# Designing a minibinder for a DUF2867 domain-containing protein

An arginine stands near the end of a largely hydrophobic helix in the target, a DUF2867 domain-containing protein from Alphaproteobacteria. A 63-residue minibinder lays two helices against this surface.

Target sequence: MSKVQVLQRPPRKAQILGPVETLSYFDVRALPISRDLTAMQAWNIVMSRPLPGLALAFKIRDAVSSLFGVKKIGGFARSSGKEPVVGEKLDFFLIEGVSQDALILTERDRHLDVMTSITTTDGFLAITSSVVTHNLFGKLYMIPVGIAHKVIVTLMLARVSIALNTPSETLPSR

Starting binder: MSSFEEFDEKVEKFLDKILDSDNFDESVEEEVFNIFLEAFFAELKGGDGSEIFYRKLRRLLNR

Computed backbone of the complex, before any changes:
């Protein structure tokens, strides 16, 4: 039985937006994995279907942004056979780094910067999240969103746990 | 505001139980998050959001 663990420090190859004491939000959750899994494979499992909290968060953010005429983009990527490339978008995130066991994603705007590191080092799938806020609105926004984020990341890790505890043919074949 | 800090801590504790449950699967993901939203808004209104989260999550997972 796999159990999600909260870690105090980023695992190997994870990146964060700066020293922990300078972040408005910092969270590391890890799931022990019993077999080899690339960071990209883990992300594909996580994003194989819409996450309920993520869709709502983007709807709220899009609604606020539409008051200022910003176009919204729903994340979807046709995966199979498409290699991730640094500098391109994966769903709606910018790929900052990619290797077998690390995927570094960012989203930046006028209120806050978000970095999400997905790593599969040392027998753990870990999602490391860091946020730097740029104004008071960003700081206040992160109070409720930080709590919601913990639920969402736990659901992300649960998806991978379920996929790994089912026969191997259930992993995305794309 | 220690009430949101306490809510955060209790949500964290109950999240640890999600992966331990034999009754958790993909079909209940949306309801887990909806229960969280209900709990969160109850906390905003001065209620006990963590009690709602625990009670409804336990019922959903049959614990």

All structures and binding effects here come from a computer model, not from measurement.

The arginine is target R159, which, like target R49, forms a salt bridge with binder E29. The binder's first helix follows target I147, V151, T154 and A158, while its second spans target P52 to P144. Each variant adds mutations to the current lead, initially the starting binder.

## 1. D8S/D22R/E29Q

Q: What happens when D8S/D22R/E29Q replaces three acidic residues?

A: The variant is predicted to diminish binding sharply. Binder D8 had paired with target K150, and E29 with target R49 and R159, while D22 only grazed target M1. Serine and glutamine cannot form salt bridges, but no reliable complex emerges to show which change matters.

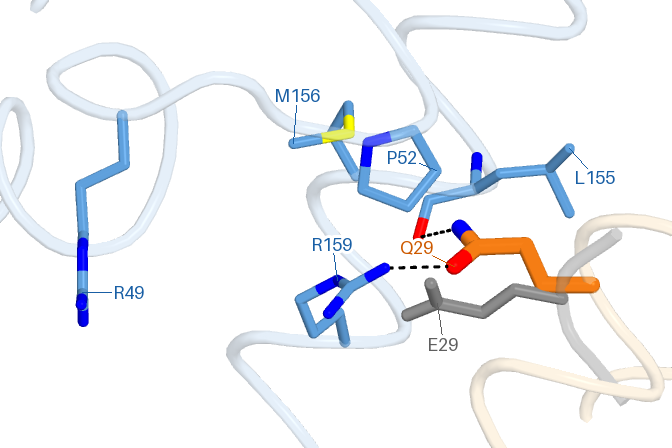
Binder E29Q is shown near target R49, P52 and R159, with the old side chain gray, the new one orange and target residues blue. Dashes in these pictures mark polar contacts in a single prediction; only those that persist from model to model count as bonds in the text.

## 2. L19M/F24E/E26R

Q: How does L19M/F24E/E26R fare around the binder's connecting loop?

A: It is predicted to diminish binding greatly, and the binder cannot be placed with confidence. L19 had touched target V4 and A158, F24 had covered target L155, A158 and I162, and E26 had met target R49. A charge on that hydrophobic patch, or an arginine facing another, could be responsible.

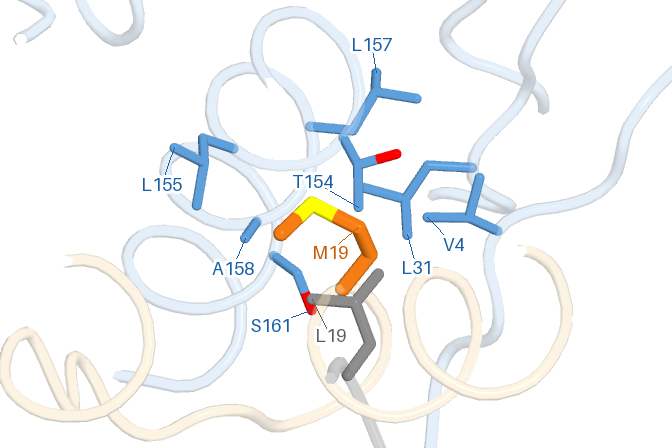
Binder L19M is overlaid on the earlier pose beside target V4, T154 and A158.

## 3. D16L/L19V/E29A

Q: What follows from trading two acids for nonpolar residues and shortening a leucine in D16L/L19V/E29A?

A: Together these mutations are predicted to boost binding, and the variant becomes the current lead. L16 rests against target V6, where aspartate only brushed target V4. V19 keeps target A158 and exchanges V4 for T154. A29 gives up both salt bridges but still touches target R159, which now pairs with binder E26. Better hydrophobic fit is plausible, though no mutation can be credited alone.

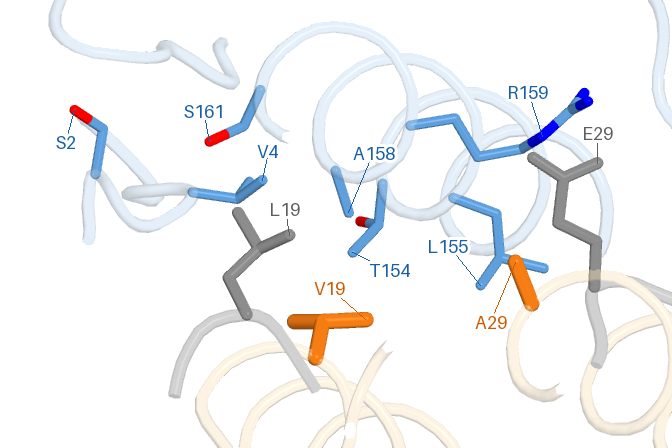
Binder L19V and E29A appear with target V4, T154, A158 and R159.

## 4. F7M/L44I

Q: Does F7M/L44I, which keeps both positions hydrophobic, make a difference?

A: Yes, the pair is predicted to diminish binding. M7 only skims target I147, on which the phenylalanine rested, and I44 loses a faint contact with target P144. The binder shifts, dropping contacts with target V6, P52 and L155, so the ring may help seat it.

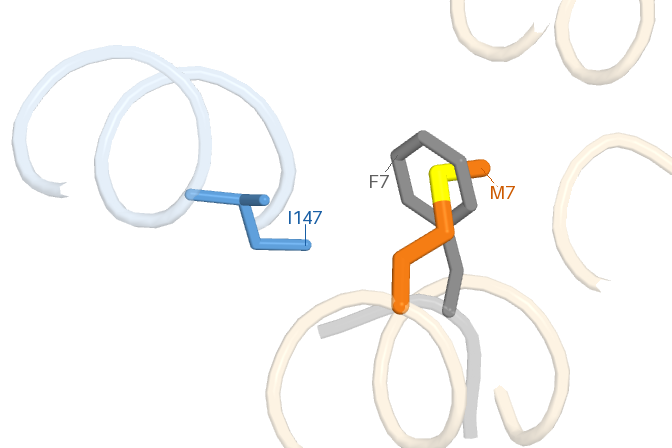
Binder F7M is shown beside target I147.

## 5. E12I/D25N/F41R

Q: What comes of redistributing charge through E12I/D25N/F41R?

A: Predicted binding is strongly diminished, with no dependable pose. Binder E12 had bridged to target R29, D25 had grazed target I162, and F41 had lain against target I60. Losing the bridge or putting arginine beside isoleucine may contribute.

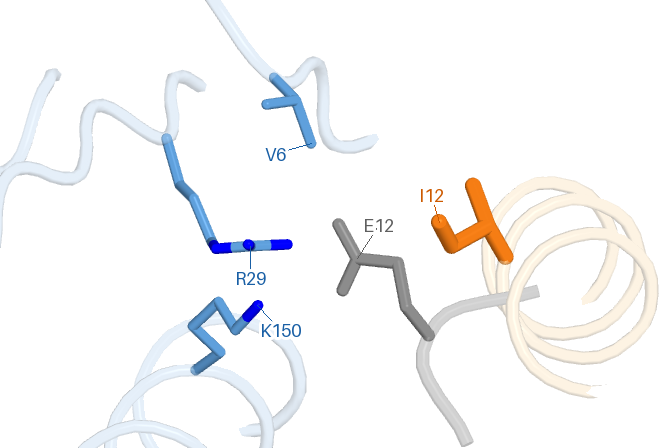
Binder E12I is overlaid on the earlier pose near target V6, R29 and K150.

## 6. L37V/F41W

Q: L37V/F41W shrinks one side chain on the second helix and enlarges another. What results?

A: Binding is predicted to stay about the same, and the current lead is retained. V37 no longer holds target L56, nor W41 target I60, which suggests that these contacts are dispensable.

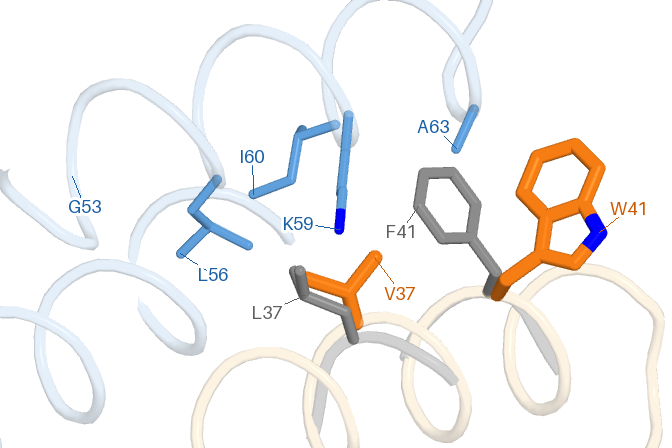
Binder L37V and F41W appear with target L56, K59 and I60.

## 7. E12D/L15M

Q: What does the conservative pair E12D/L15M do on the first helix?

A: It leaves predicted binding essentially unchanged and is not carried forward. The shorter D12 still reaches target R29, and M15 meets target V151, T154 and L155 just as leucine does. Both replacements apparently preserve the needed chemistry.

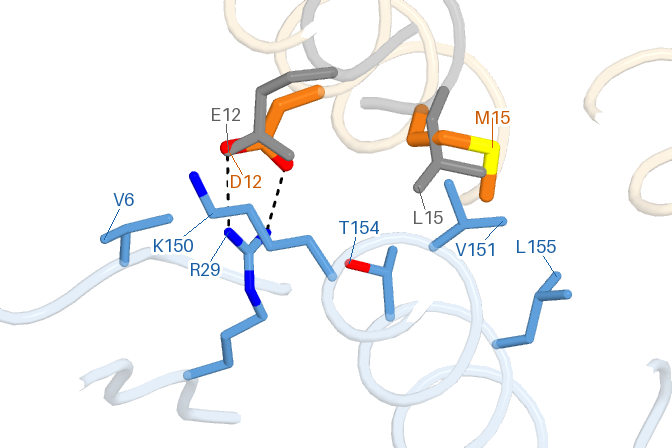
Binder L15M and E12D are shown with target R29, V151, T154 and L155.

## 8. M1E/D8Y

Q: How does the binder respond to M1E/D8Y?

A: The mutations are predicted to diminish binding severely. Y8 lies against target I143, giving up aspartate's contact with target I147 and its bridge to K150, and the binder docks differently. Binder position 1 has no stable contact in either form, making D8Y the likelier cause.

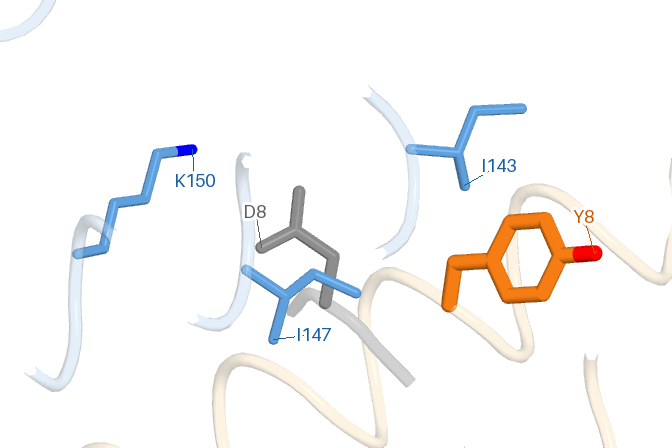
Binder D8Y appears among target I143, I147 and K150.

## 9. L15A/F36Y

Q: What is the effect of L15A/F36Y in the middle of the interface?

A: Modelled binding diminishes steeply, and no convincing complex forms. Binder L15 had contacted target V151, T154 and L155, and F36 target I147, A148 and V151. Alanine may leave a cavity, while tyrosine may bury a hydroxyl without a partner.

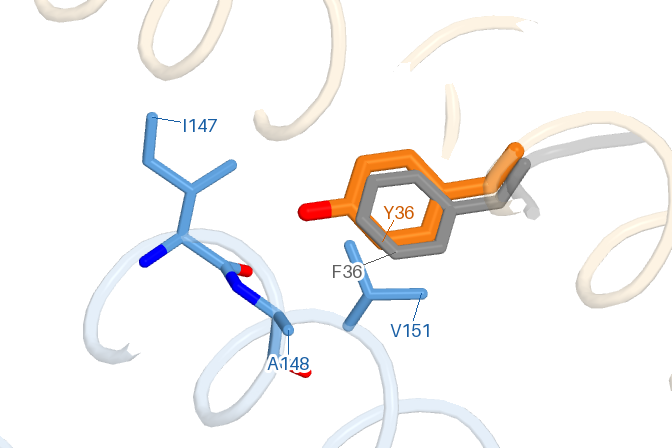
Binder F36Y is overlaid on the earlier pose against target I147, A148 and V151.

## 10. F4W/F7W/E30L

Q: F4W/F7W/E30L enlarges two rings and removes an acid. How does it compare?

A: This combination is predicted to diminish binding. W4 adds target P144 to its contacts with I143 and I147, and W7 keeps target I147. However, L30 loses glutamate's contact with target P52, and binder L16 leaves target V6. The added packing seems not to compensate.

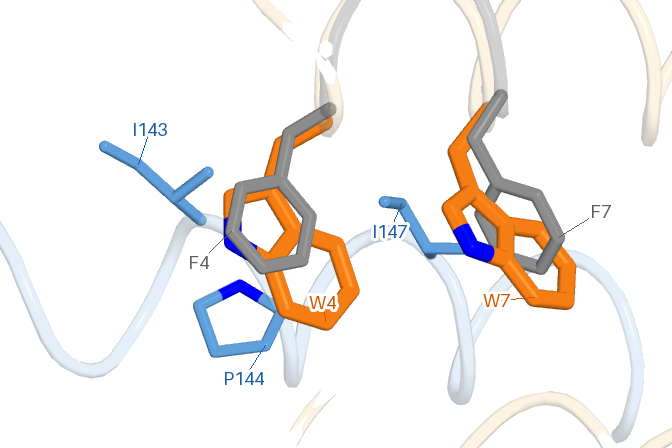
Binder F4W and F7W are shown with target I143, P144 and I147.

## 11. L15M/L16R/F36W

Q: Where does L15M/L16R/F36W take the design?

A: It is predicted to diminish binding heavily, leaving the pose uncertain. Methionine was tolerated in variant 7, so suspicion falls on the other mutations. L16R puts a charge where leucine met target V6, and F36W may crowd target I147, A148 and V151.

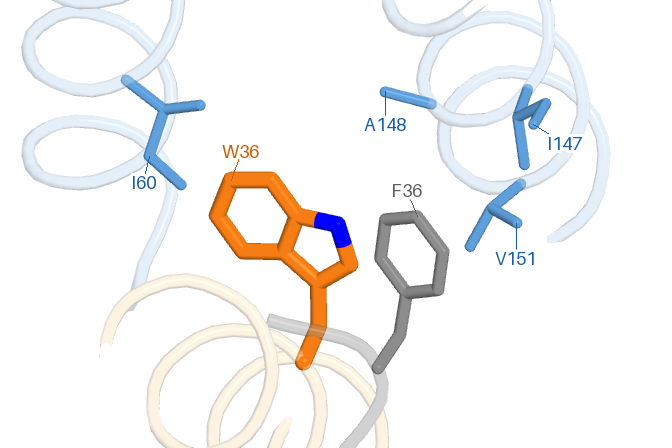
Binder F36W is overlaid on the earlier pose near target I60, I147, A148 and V151.

## 12. F4M/E26Q/V32Q

Q: What do a methionine and two glutamines bring in F4M/E26Q/V32Q?

A: They greatly diminish predicted binding, and the binder finds no clear placement. F4 had touched target I143 and I147, E26 had paired with target R159, and V32 had met target L155. The lost bridge and a polar amide facing leucine are both plausible costs.

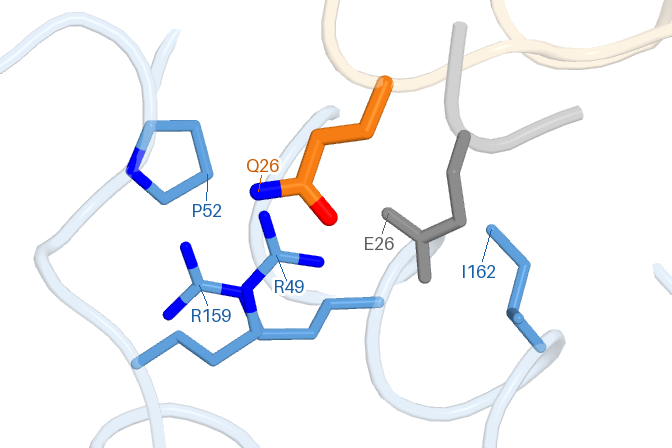
Binder E26Q appears beside target R49, R159 and I162.

## 13. E12D/F24Y

Q: What happens when E12D/F24Y shortens an acid and adds a hydroxyl?

A: The pair is predicted to boost binding and is carried into the current lead. D12 keeps the bridge to target R29, while Y24 retains target I162 but releases L155 and A158. Binder L16 moves from target V6 to V4, and binder E26 gains target R49. Since E12D was part of the neutral variant 7, tyrosine may matter more, though the contacts do not clearly explain the gain.

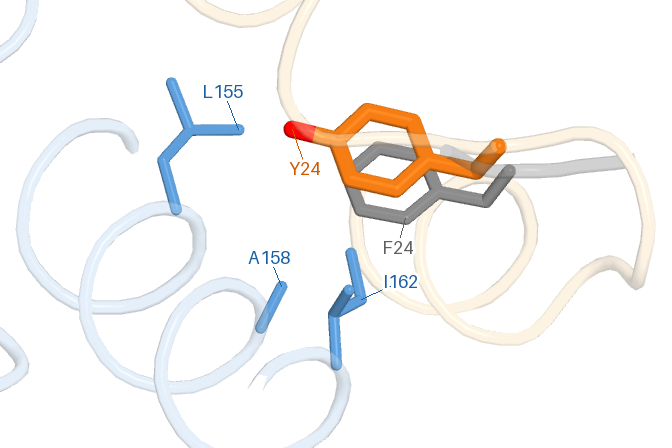
Binder F24Y is shown with target L155, A158 and I162.

## 14. K10E/D20A/A39S

Q: Does K10E/D20A/A39S alter the picture?

A: Yes, it is predicted to diminish binding sharply. A20 loses aspartate's salt bridge to target K3 and merely brushes target M1 and S2. That is the most visible cost, although binder positions 10 and 39, which lack stable target contacts, could affect the binder's own fold.

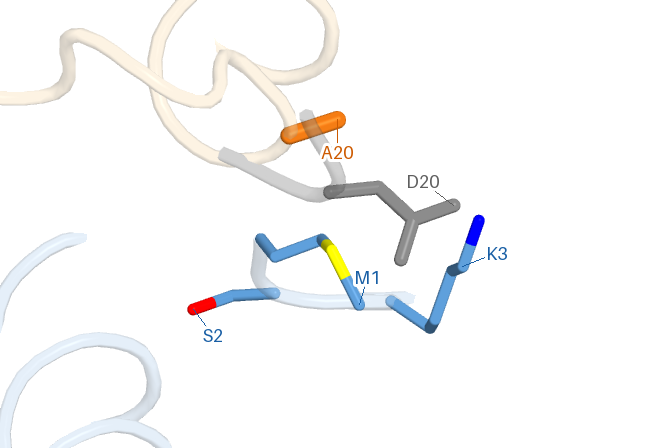
Binder D20A appears beside target M1, S2 and K3.

## 15. D20S/Y24Q/E26P

Q: How does D20S/Y24Q/E26P play out in and around the loop?

A: Computed binding is greatly diminished. S20 touches target K3 without a salt bridge, Q24 only grazes target A158 and I162, and P26 exchanges target R49 and R159 for I162. Losing both charge pairs and the ring's packing probably adds up.

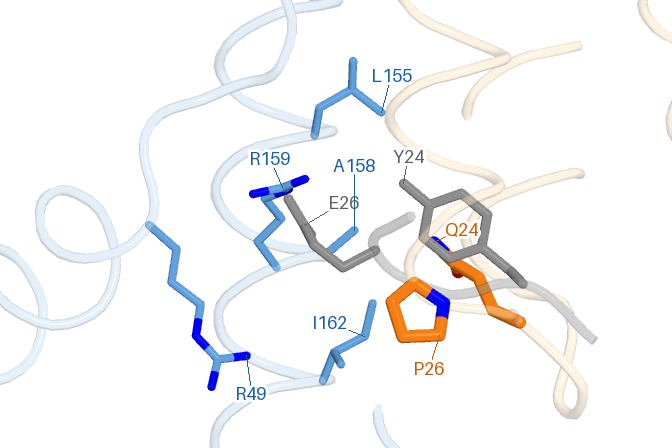
Binder E26P and Y24Q are shown with target R49, A158, R159 and I162.

## 16. D8E/L15E/F33L

Q: What does D8E/L15E/F33L do across the two helices?

A: The trio is predicted to diminish binding drastically and yields no trustworthy pose. L15E brings a charge to target V151 and T154, where burial is probably costly. F33L removes a ring from target P52, G53 and I152, and D8E lengthens the partner of target K150. Their effects cannot be separated.

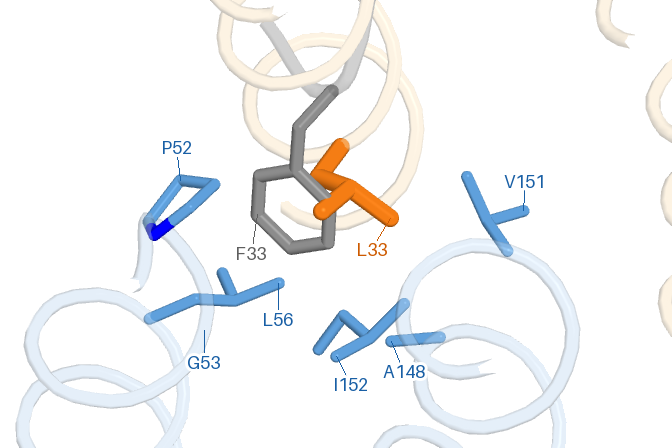
Binder F33L appears with target P52, G53 and I152.

## 17. E26A/A29V

Q: What if E26A/A29V offers the target arginines a more nonpolar surface?

A: That change is predicted to diminish binding. V29 packs against target L155 and R159 more fully than alanine does, but A26 loses target R49 and the bridge to R159. With neither binder position acidic, the arginine likely lacks a charge partner.

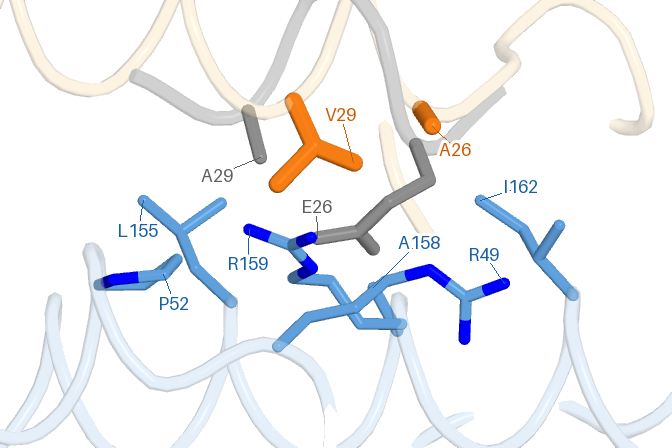
Binder E26A and A29V are shown near target R49, L155 and R159.

## 18. L16K/F40V

Q: How does L16K/F40V compare with the current lead?

A: It diminishes predicted binding. K16 keeps only a trace of leucine's contact with target V4. V40 retains target P144 and adds I147, so the weaker packing at binder position 16 is the more visible explanation, though losing the ring may also count.

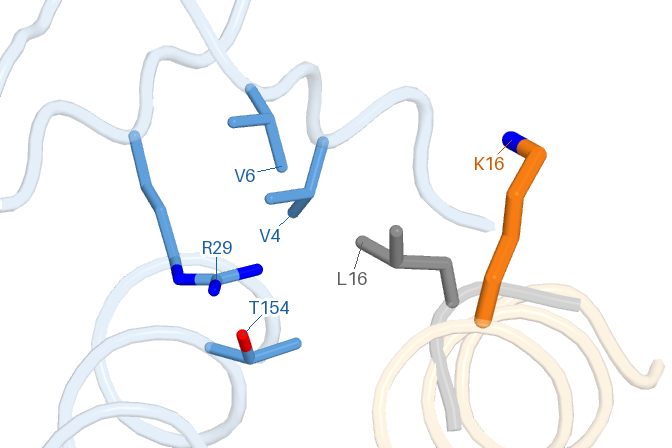
Binder L16K appears with target V4, V6 and R29.

## 19. L16Y/F40N

Q: What about L16Y/F40N at the same positions?

A: These mutations are predicted to diminish binding severely, with no settled placement. Tyrosine may fit poorly where leucine met target V4, and polar asparagine offers target P144 little hydrophobic surface.

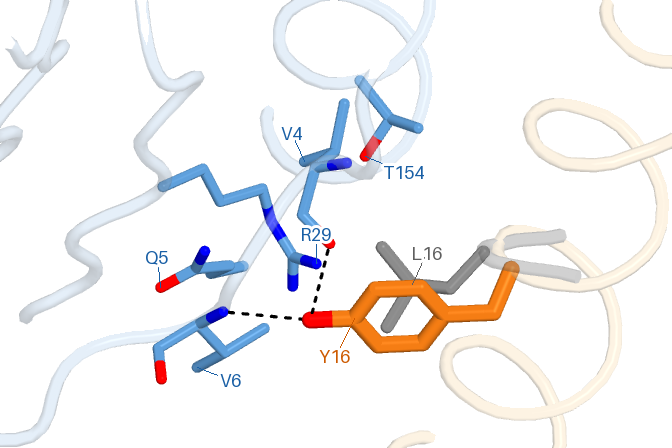
Binder L16Y is shown beside target V4, V6 and R29.

## What the target wants

The best design overall is variant 13, which carries E12D/D16L/L19V/F24Y/E29A. Together these mutations are predicted to boost binding greatly over the start, and the interface is modelled with confidence.

Final binder: MSSFEEFDEKVDKFLLKIVDSDNYDESVAEEVFNIFLEAFFAELKGGDGSEIFYRKLRRLLNR

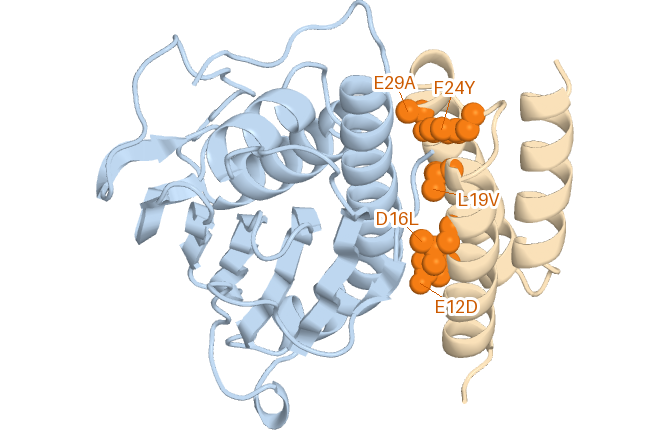
The final complex shows the target in pale blue and the binder in pale orange, with side chains that differ from the start as orange spheres.

The predictions favor a hydrophobic centre: binder L15 against target V151 and T154, V32 against target L155, F33 against target P52, G53 and I152, and F36 against target I147, A148 and V151. At one end, binder rings F7 and F40 cover target I147 and P144. At the other, binder L16, V19 and Y24 meet target V4, A158 and I162, respectively.

Around this centre they favor acids, with binder D8, D12, D20 and E26 pairing with target K150, R29, K3 and R159, respectively. Alanine suits binder position 29 when E26 supplies the charge, and positions 37 and 41 tolerate some hydrophobic change.

Because every variant combines mutations, these preferences remain inferences. The predictions argue against removing those four acids, putting charges or amides on the hydrophobic face, and replacing the phenylalanines at binder positions 7 and 36, even with other aromatics.